Client: The target is ribulose-phosphate 3-epimerase from Escherichia coli O6:H1.

Target sequence: MKQYLIAPSILSADFARLGEDTAKALAAGADVVHFDVMDNHYVPNLTIGPMVLKSLRNYGITAPIDVHLMVKPVDRIVPDFAAAGASIITFHPEASEHVDRTLQLIKENGCKAGLVFNPATPLSYLDYVMDKLDVILLMSVNPGFGGQSFIPQTLDKLREVRRRIDESGFDIRLEVDGGVKVNNIGEIAAAGADMFVAGSAIFDQPDYKKVIDEMRSELAKVSHE

Starting minibinder: GSSSSSERYTAAQLLELMERLARDAGSMTIEEIAEVAKNAREKMEDDENRDFLSFMAFEMMRAQGFTGDSPEYREFMALANQ

The predicted pose of the binder on its target:
Amino acid sequence: MKQYLIAPSILSADFARLGEDTAKALAAGADVVHFDVMDNHYVPNLTIGPMVLKSLRNYGITAPIDVHLMVKPVDRIVPDFAAAGASIITFHPEASEHVDRTLQLIKENGCKAGLVFNPATPLSYLDYVMDKLDVILLMSVNPGFGGQSFIPQTLDKLREVRRRIDESGFDIRLEVDGGVKVNNIGEIAAAGADMFVAGSAIFDQPDYKKVIDEMRSELAKVSHE
Amino acid sequence: GSSSSSERYTAAQLLELMERLARDAGSMTIEEIAEVAKNAREKMEDDENRDFLSFMAFEMMRAQGFTGDSPEYREFMALANQ
């Protein structure tokens, strides 16, 4: 069982060979497929939906698929993603009118459930739902675009969320997305993250195994302090 | 006749169509992409069609450099929904 999970964001993959490119990243040592869903309403961009996820499963992808919903409203599309083969579904609490019901809906559809926090979103959304969470995702950039730099204030937010998870006694992954690279992944892990989303940092590299091995090397320095 | 006479896409056919669009969208006009969307509608369930339309808009925007708040996105959506 791995302490740290690497989750390539397939939004940065080659969509002309999406099944093949996704499988290549997994064969290179990635653990989870990160699947970014944008509706051009909650965020000012549009991406991919259940059809793409279903196509990956039909191609033969068996790894966990971690769906990050950047959509409003949330509940309507949850059963569609579950039926398409999602493993984890996370959503932004500001996009749901009844956060606890949305979490319950995700779990009733057979998926692990999580909440996503934009850089300025208050952690008070965690106050009464920790027992329903499998994942907490902290955005280190504002959602909608790739290529943004990691926001250093996220490190303090990671430390606080890690403290809350440890005190809760629940088994919750602390995931981070935005600007994660070889040169900062160790610092991010030291702050408390244990699941790392990377897009172009992996898919723009000529050698996926080399970059993932470098990320693992940085993570290994942290786990045995 | 009814629109239900057309054979539905299989999952493999949908993946091939998506991959072909990802290759070709940069060289297609908005009208050409919208016509692909309209023809595909006859071979899909409504929820699949909505999802596929979003994917086509995504590929058009990526390949041609438009954003989701652009007049090109609005033009595509208007044509594809005719």

Consultant: All the structures and binding effects here come from computation rather than measurement.

Client: Suppose I introduce S54N+F58N into the binder. What happens to binding?

Consultant: Predicted binding decreases. Neither this variant nor the starting design settles into a reliable pose on the target, so there are no contacts to explain the drop. The starting design remains the running best.

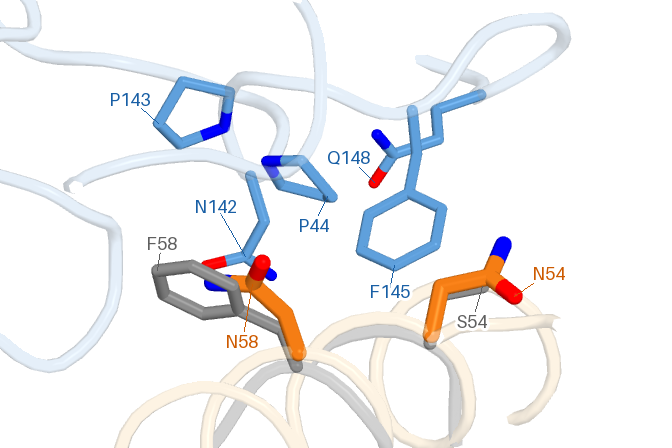
S54N+F58N, with the old binder laid onto the new pose, old side chains in gray, new ones in orange, and target Pro44, Asn142, Pro143, Phe145 and Gln148 in blue. The close-ups each come from a single predicted structure, whose polar contacts are dashed; the discussion ignores those that don't recur across predictions.

Client: Would the N49F variant bind better or worse than the running best?

Consultant: Far better, by prediction, and N49F is carried forward. The binder now has a credible pose, yet its Phe49, in helix 3, makes no consistent contact with the target. The effect may be indirect, perhaps through the binder's own fold, but the contacts don't explain it.

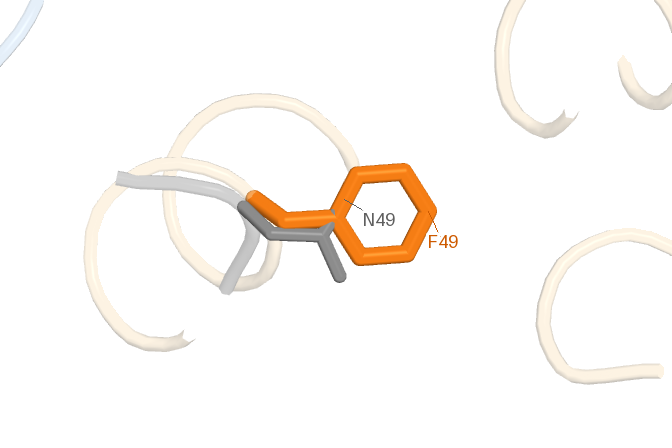
N49F, with no target residue near enough to be drawn.

Client: Would M18L+E59I be expected to raise or lower binding?

Consultant: Raise it, according to the model, and both edits stay. In binder helix 1, Met18 lies against target Met51 and Val52, while Leu18 here meets only Met51. In helix 3, Glu59 only grazes target Phe15, whereas Ile59 packs against it. Binder Arg62 also gains hydrogen bonds to the backbone of target Leu11 and Ala13. An aromatic ring plausibly prefers a nonpolar neighbor to a carboxylate, though this variant cannot separate the two edits.

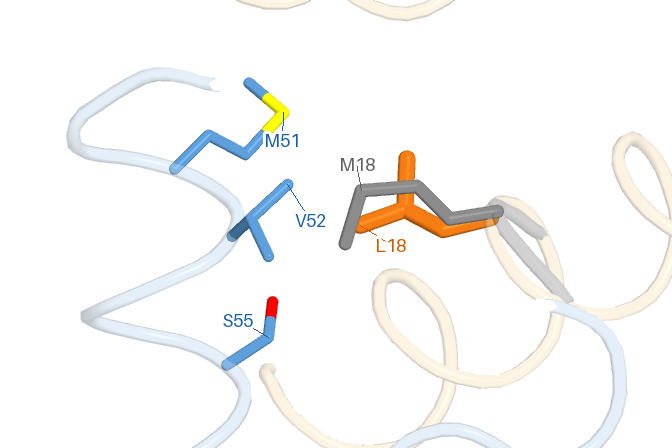
M18L beside target Met51, Val52 and Ser55.

Client: Is the D51F variant worse at binding than the running best?

Consultant: Yes, it is predicted to be far worse, and it is dropped. Binder Asp51, in helix 3, rests on target Gly49 and Met51 and hydrogen-bonds to the Met51 backbone. Phe51 cannot form that bond and lies against target Pro50 and Asp80 instead. Target Met51 sits near the start of a helix, where exposed backbone NH groups welcome a carboxylate, so the ring probably removes a well-placed polar anchor.

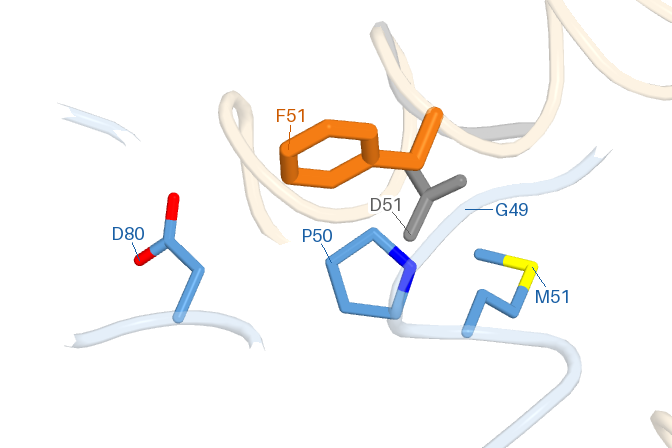
D51F beside target Gly49, Pro50, Met51 and Asp80.

Client: How would S54N+G68P change the interaction with the target?

Consultant: The prediction is that it would strengthen it, making this the running best. Binder position 54, in helix 3, touches target Leu46 with either side chain. In a binder loop, Gly68 has a backbone hydrogen bond to target Asn40, which Pro68 trades for packing against Asn40 and Asn45. Binder Phe58 loses its contact with target Leu46. Proline may stiffen the loop while adding surface, but neither edit can be credited alone.

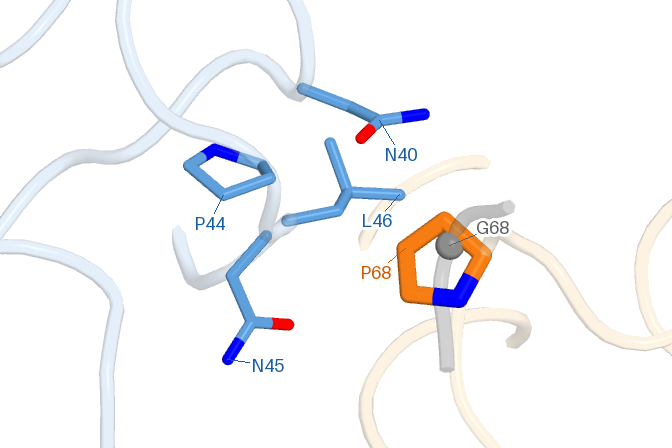
G68P beside target Asn40, Pro44, Asn45 and Leu46.

Client: If I introduce D51G+F58L, what happens to binding?

Consultant: Computed binding decreases sharply, so neither edit is kept. Binder Gly51 loses the hydrogen bond to target Met51 and only brushes Gly49. In helix 3, binder Phe58 spans target Leu11, Phe15, Thr47 and Ile48, but the smaller Leu58 reaches just Phe15 and Thr47. Binder Ile59 also leaves target Phe15, and binder Asp47 approaches the like-charged target Asp80. New contacts from binder Ala11 to target Ser55 and binder Arg23 to target Ala16 apparently don't compensate.

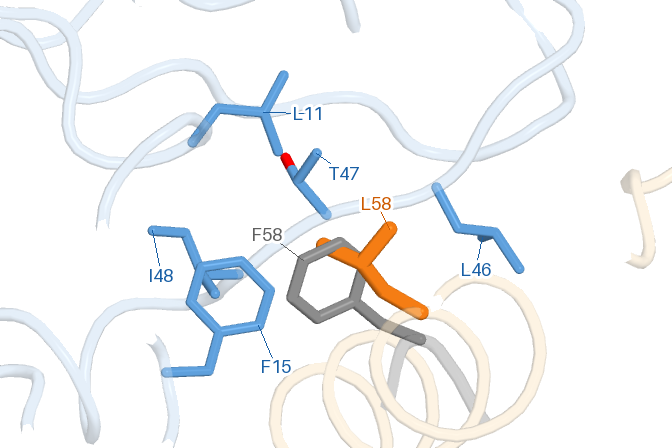
F58L among target Leu11, Phe15, Leu46, Thr47 and Ile48.

Client: Would D51S alone bind better or worse than the running best?

Consultant: Far worse in the model, so binder Asp51 stays. Ser51 still touches target Met51, but the backbone hydrogen bond and the contact with target Gly49 are gone. Phenylalanine, glycine and serine all lose that bond, which suggests that aspartate's reach and charge matter, and that being small and polar is not enough.

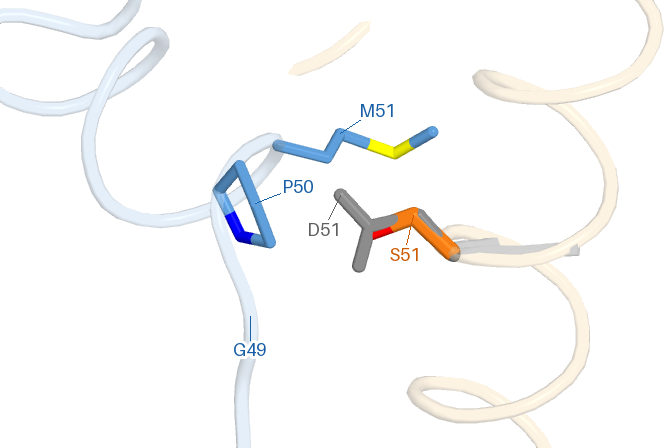
D51S beside target Gly49, Pro50 and Met51.

Client: Relative to the running best, would L14R+P68R raise or lower binding?

Consultant: It is expected to lower it greatly, and both edits are discarded. Binder Leu14, in helix 1, leans on target Met51, and binder Pro68 on target Asn40 and Asn45. With the arginines, the binder has no dependable pose. Long, charged side chains may fit these packing sites poorly, though either edit could be responsible.

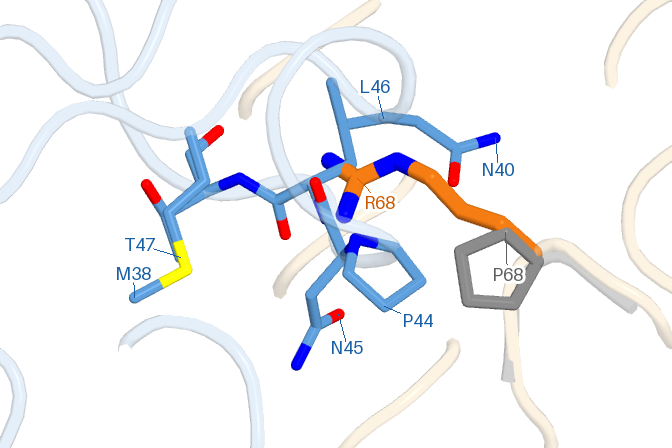
P68R laid onto the earlier design's pose, near target Asn40, Pro44, Asn45 and Leu46.

Client: Is the A11P+L18M variant worse at binding than the running best?

Consultant: No, it is predicted to be about equivalent, and the running best stands. Binder Pro11 meets target Asn58 as Ala11 does, and position 18 reaches target Met51 and Val52 with either leucine or methionine in this background. Proline is probably tolerated because position 11 lies near the start of helix 1, where its missing backbone NH costs little.

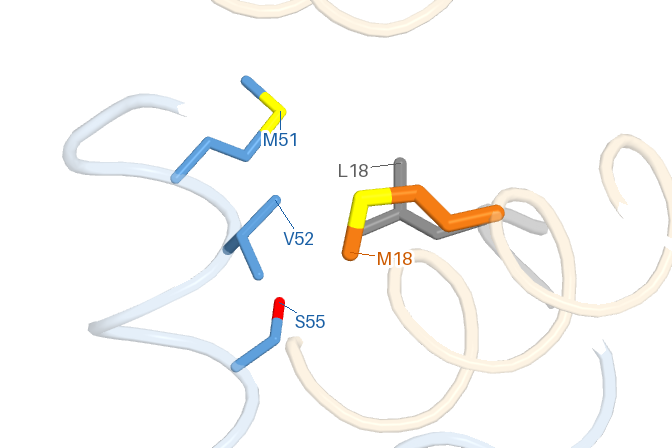
L18M, from the A11P+L18M variant, beside target Met51, Val52 and Ser55.

Client: How would L15Y+F55W change the interaction?

Consultant: It would weaken the modelled interaction severely, so neither edit stays. Binder Leu15, in helix 1, fits against target Ser55 and Tyr59, while binder Phe55, in helix 3, bridges target Phe15 and Val52. The variant cannot be placed with confidence. Both replacements are bulkier, so crowding at one or both sites is a reasonable guess.

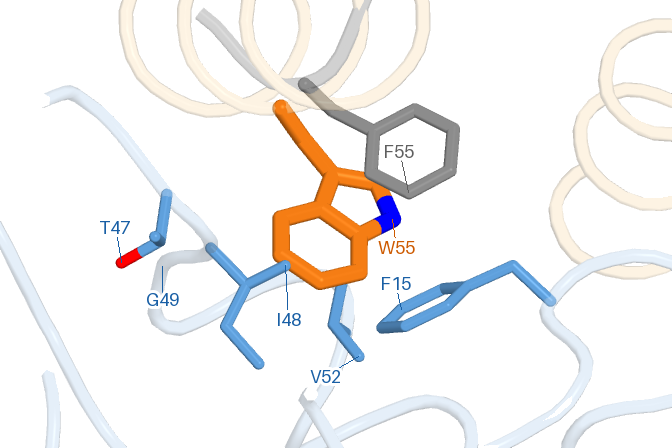
F55W laid onto the earlier design's pose, near target Phe15, Ile48, Gly49 and Val52.

Client: Say I introduce L18V+F58E. What happens to binding?

Consultant: Predicted binding falls steeply, and the pair is set aside. No reliable pose remains. Glu58 would put a charge where the binder's ring covers a largely nonpolar patch of target Leu11, Phe15, Thr47 and Ile48, which is likely costly. Binder Val18 is also shorter than leucine and less suited to a helix, so it may cover target Met51 and Val52 poorly and share the blame.

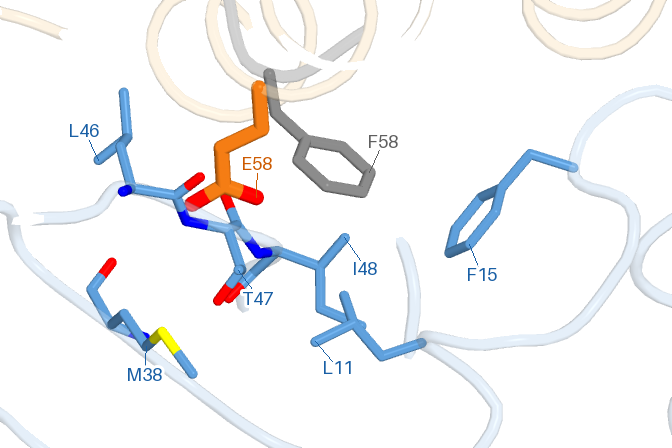
F58E laid onto the earlier design's pose, near target Leu11, Phe15, Thr47 and Ile48.

Client: Would the S3A variant bind better or worse than the running best?

Consultant: Neither; the prediction is about the same, and Ser3 stays. This position lies in the binder's N-terminal loop, where neither serine nor alanine makes lasting contact with the target.

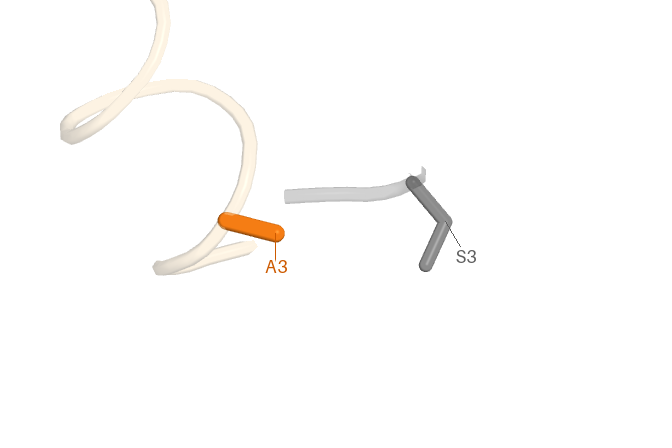
S3A, with the old binder laid onto the new pose and no target residue close enough to show.

Client: Would L18M by itself be expected to raise or lower binding?

Consultant: Neither; it leaves computed binding roughly unchanged, so Leu18 remains. Both nonpolar side chains cover target Met51 and Val52. Since reversing M18L makes so little difference, E59I probably accounts for the earlier gain from that pair, although the binder carries other edits by now.

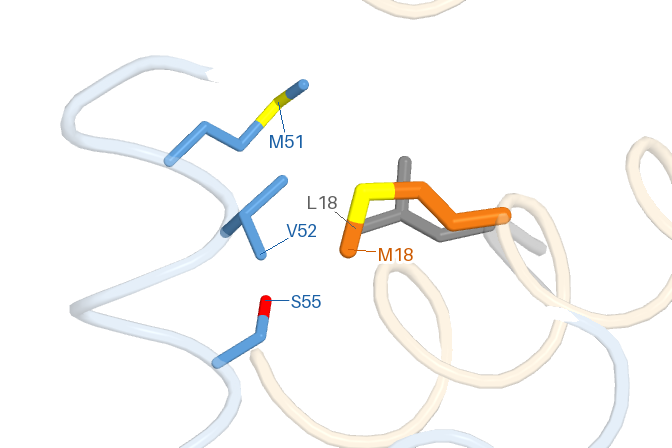
L18M alone, beside target Met51, Val52 and Ser55.

Client: Is the R62K variant worse at binding than the running best?

Consultant: No, it is modelled as about equivalent, and the running best keeps Arg62. That helix 3 arginine hydrogen-bonds to the backbone of target Leu11 and Ala13 and lies against Phe15, whereas Lys62 just skims Leu11. The contacts don't explain why so much can be lost at so little cost. The shared positive charge or flexibility may matter more than those bonds.

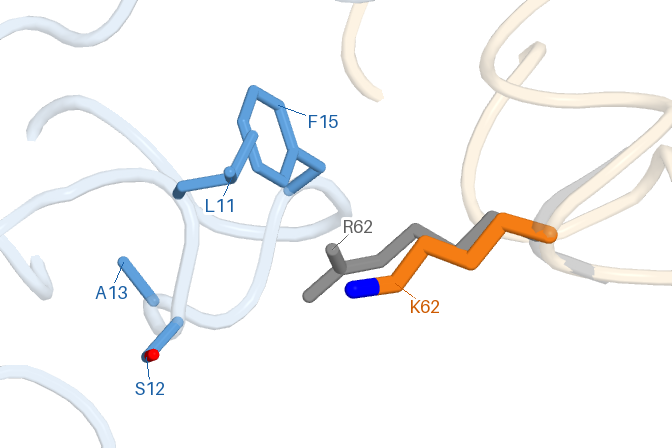
R62K beside target Leu11, Ser12, Ala13 and Phe15.

Client: How would A22V+F55T change the interaction with the target?

Consultant: It is predicted to weaken it, so neither edit is adopted. Binder Val22, in helix 1, keeps alanine's contacts with target Phe15 and Ala16. Binder Thr55, however, gives up the ring's packing on target Phe15 and Val52 and scarcely reaches Gly49 and Val52. Binder Ile59 also loses target Phe15, and binder Glu19 loses its hydrogen bond to target Gly19. The missing ring seems the likelier cause, but A22V may contribute.

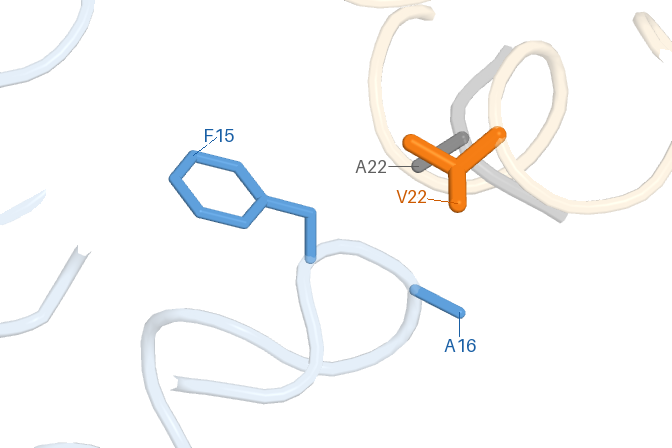
A22V beside target Phe15 and Ala16.

Client: What happens to binding if I introduce E19R+R62Y?

Consultant: Predicted binding decreases greatly, and the running best is unchanged. Binder Glu19, in helix 1, lies along target Ala16 and Arg17 and hydrogen-bonds to the backbone of target Leu18 and Gly19. An arginine side chain cannot accept those bonds and may repel Arg17. Binder Tyr62 also puts a rigid, uncharged ring where arginine reaches target Leu11 and Ala13. The variant has no trustworthy pose, and either edit could be the reason.

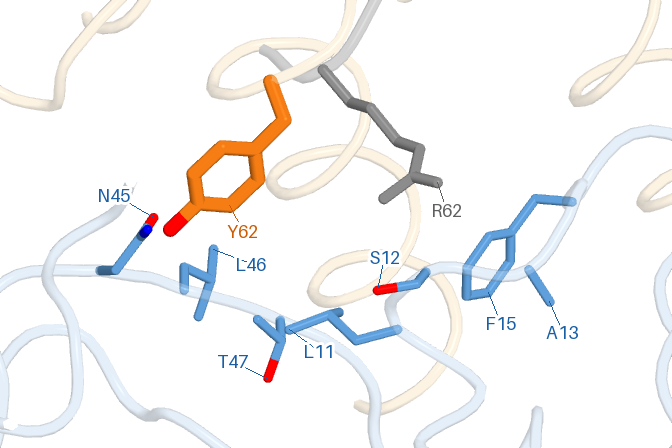
R62Y laid onto the earlier design's pose, near target Leu11, Ser12, Ala13 and Phe15.

Client: Which design comes out best overall?

Consultant: The one carrying M18L+N49F+S54N+E59I+G68P. It has a confidently modelled interface and is predicted to bind far better than the start.

Its sequence: GSSSSSERYTAAQLLELLERLARDAGSMTIEEIAEVAKNAREKMEDDEFRDFLNFMAFIMMRAQGFTPDSPEYREFMALANQ

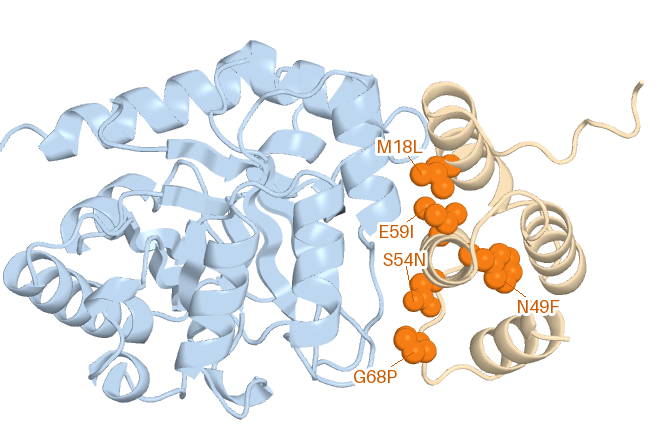
The final complex, with the target in pale blue, the binder in pale orange and the side chains that differ from the start as orange spheres.

Client: So what does this target want from a binder?

Consultant: The predictions favor a nonpolar face on binder helices 1 and 3. Binder Ala22, Phe55, Phe58 and Ile59 gather around target Phe15, while binder Leu14, Phe52 and leucine or methionine at 18 cover target Met51. Binder Leu15 extends that face to target Tyr59.

They also favor acidic side chains that reach the target's backbone: binder Asp51 most clearly, and Glu19 on weaker evidence. Binder Phe49 brings a large predicted gain without steady contact, and Asn54 and Pro68 help as a pair. Binder position 62 takes arginine or lysine, and positions 3 and 11 tolerate the edits tried.

The clearest thing to avoid is replacing binder Asp51. Paired edits also caution, less directly, against shrinking or enlarging Phe55, making Phe58 smaller or charged, enlarging Leu15, or placing arginine at 14, 19 or 68, valine at 18 or tyrosine at 62.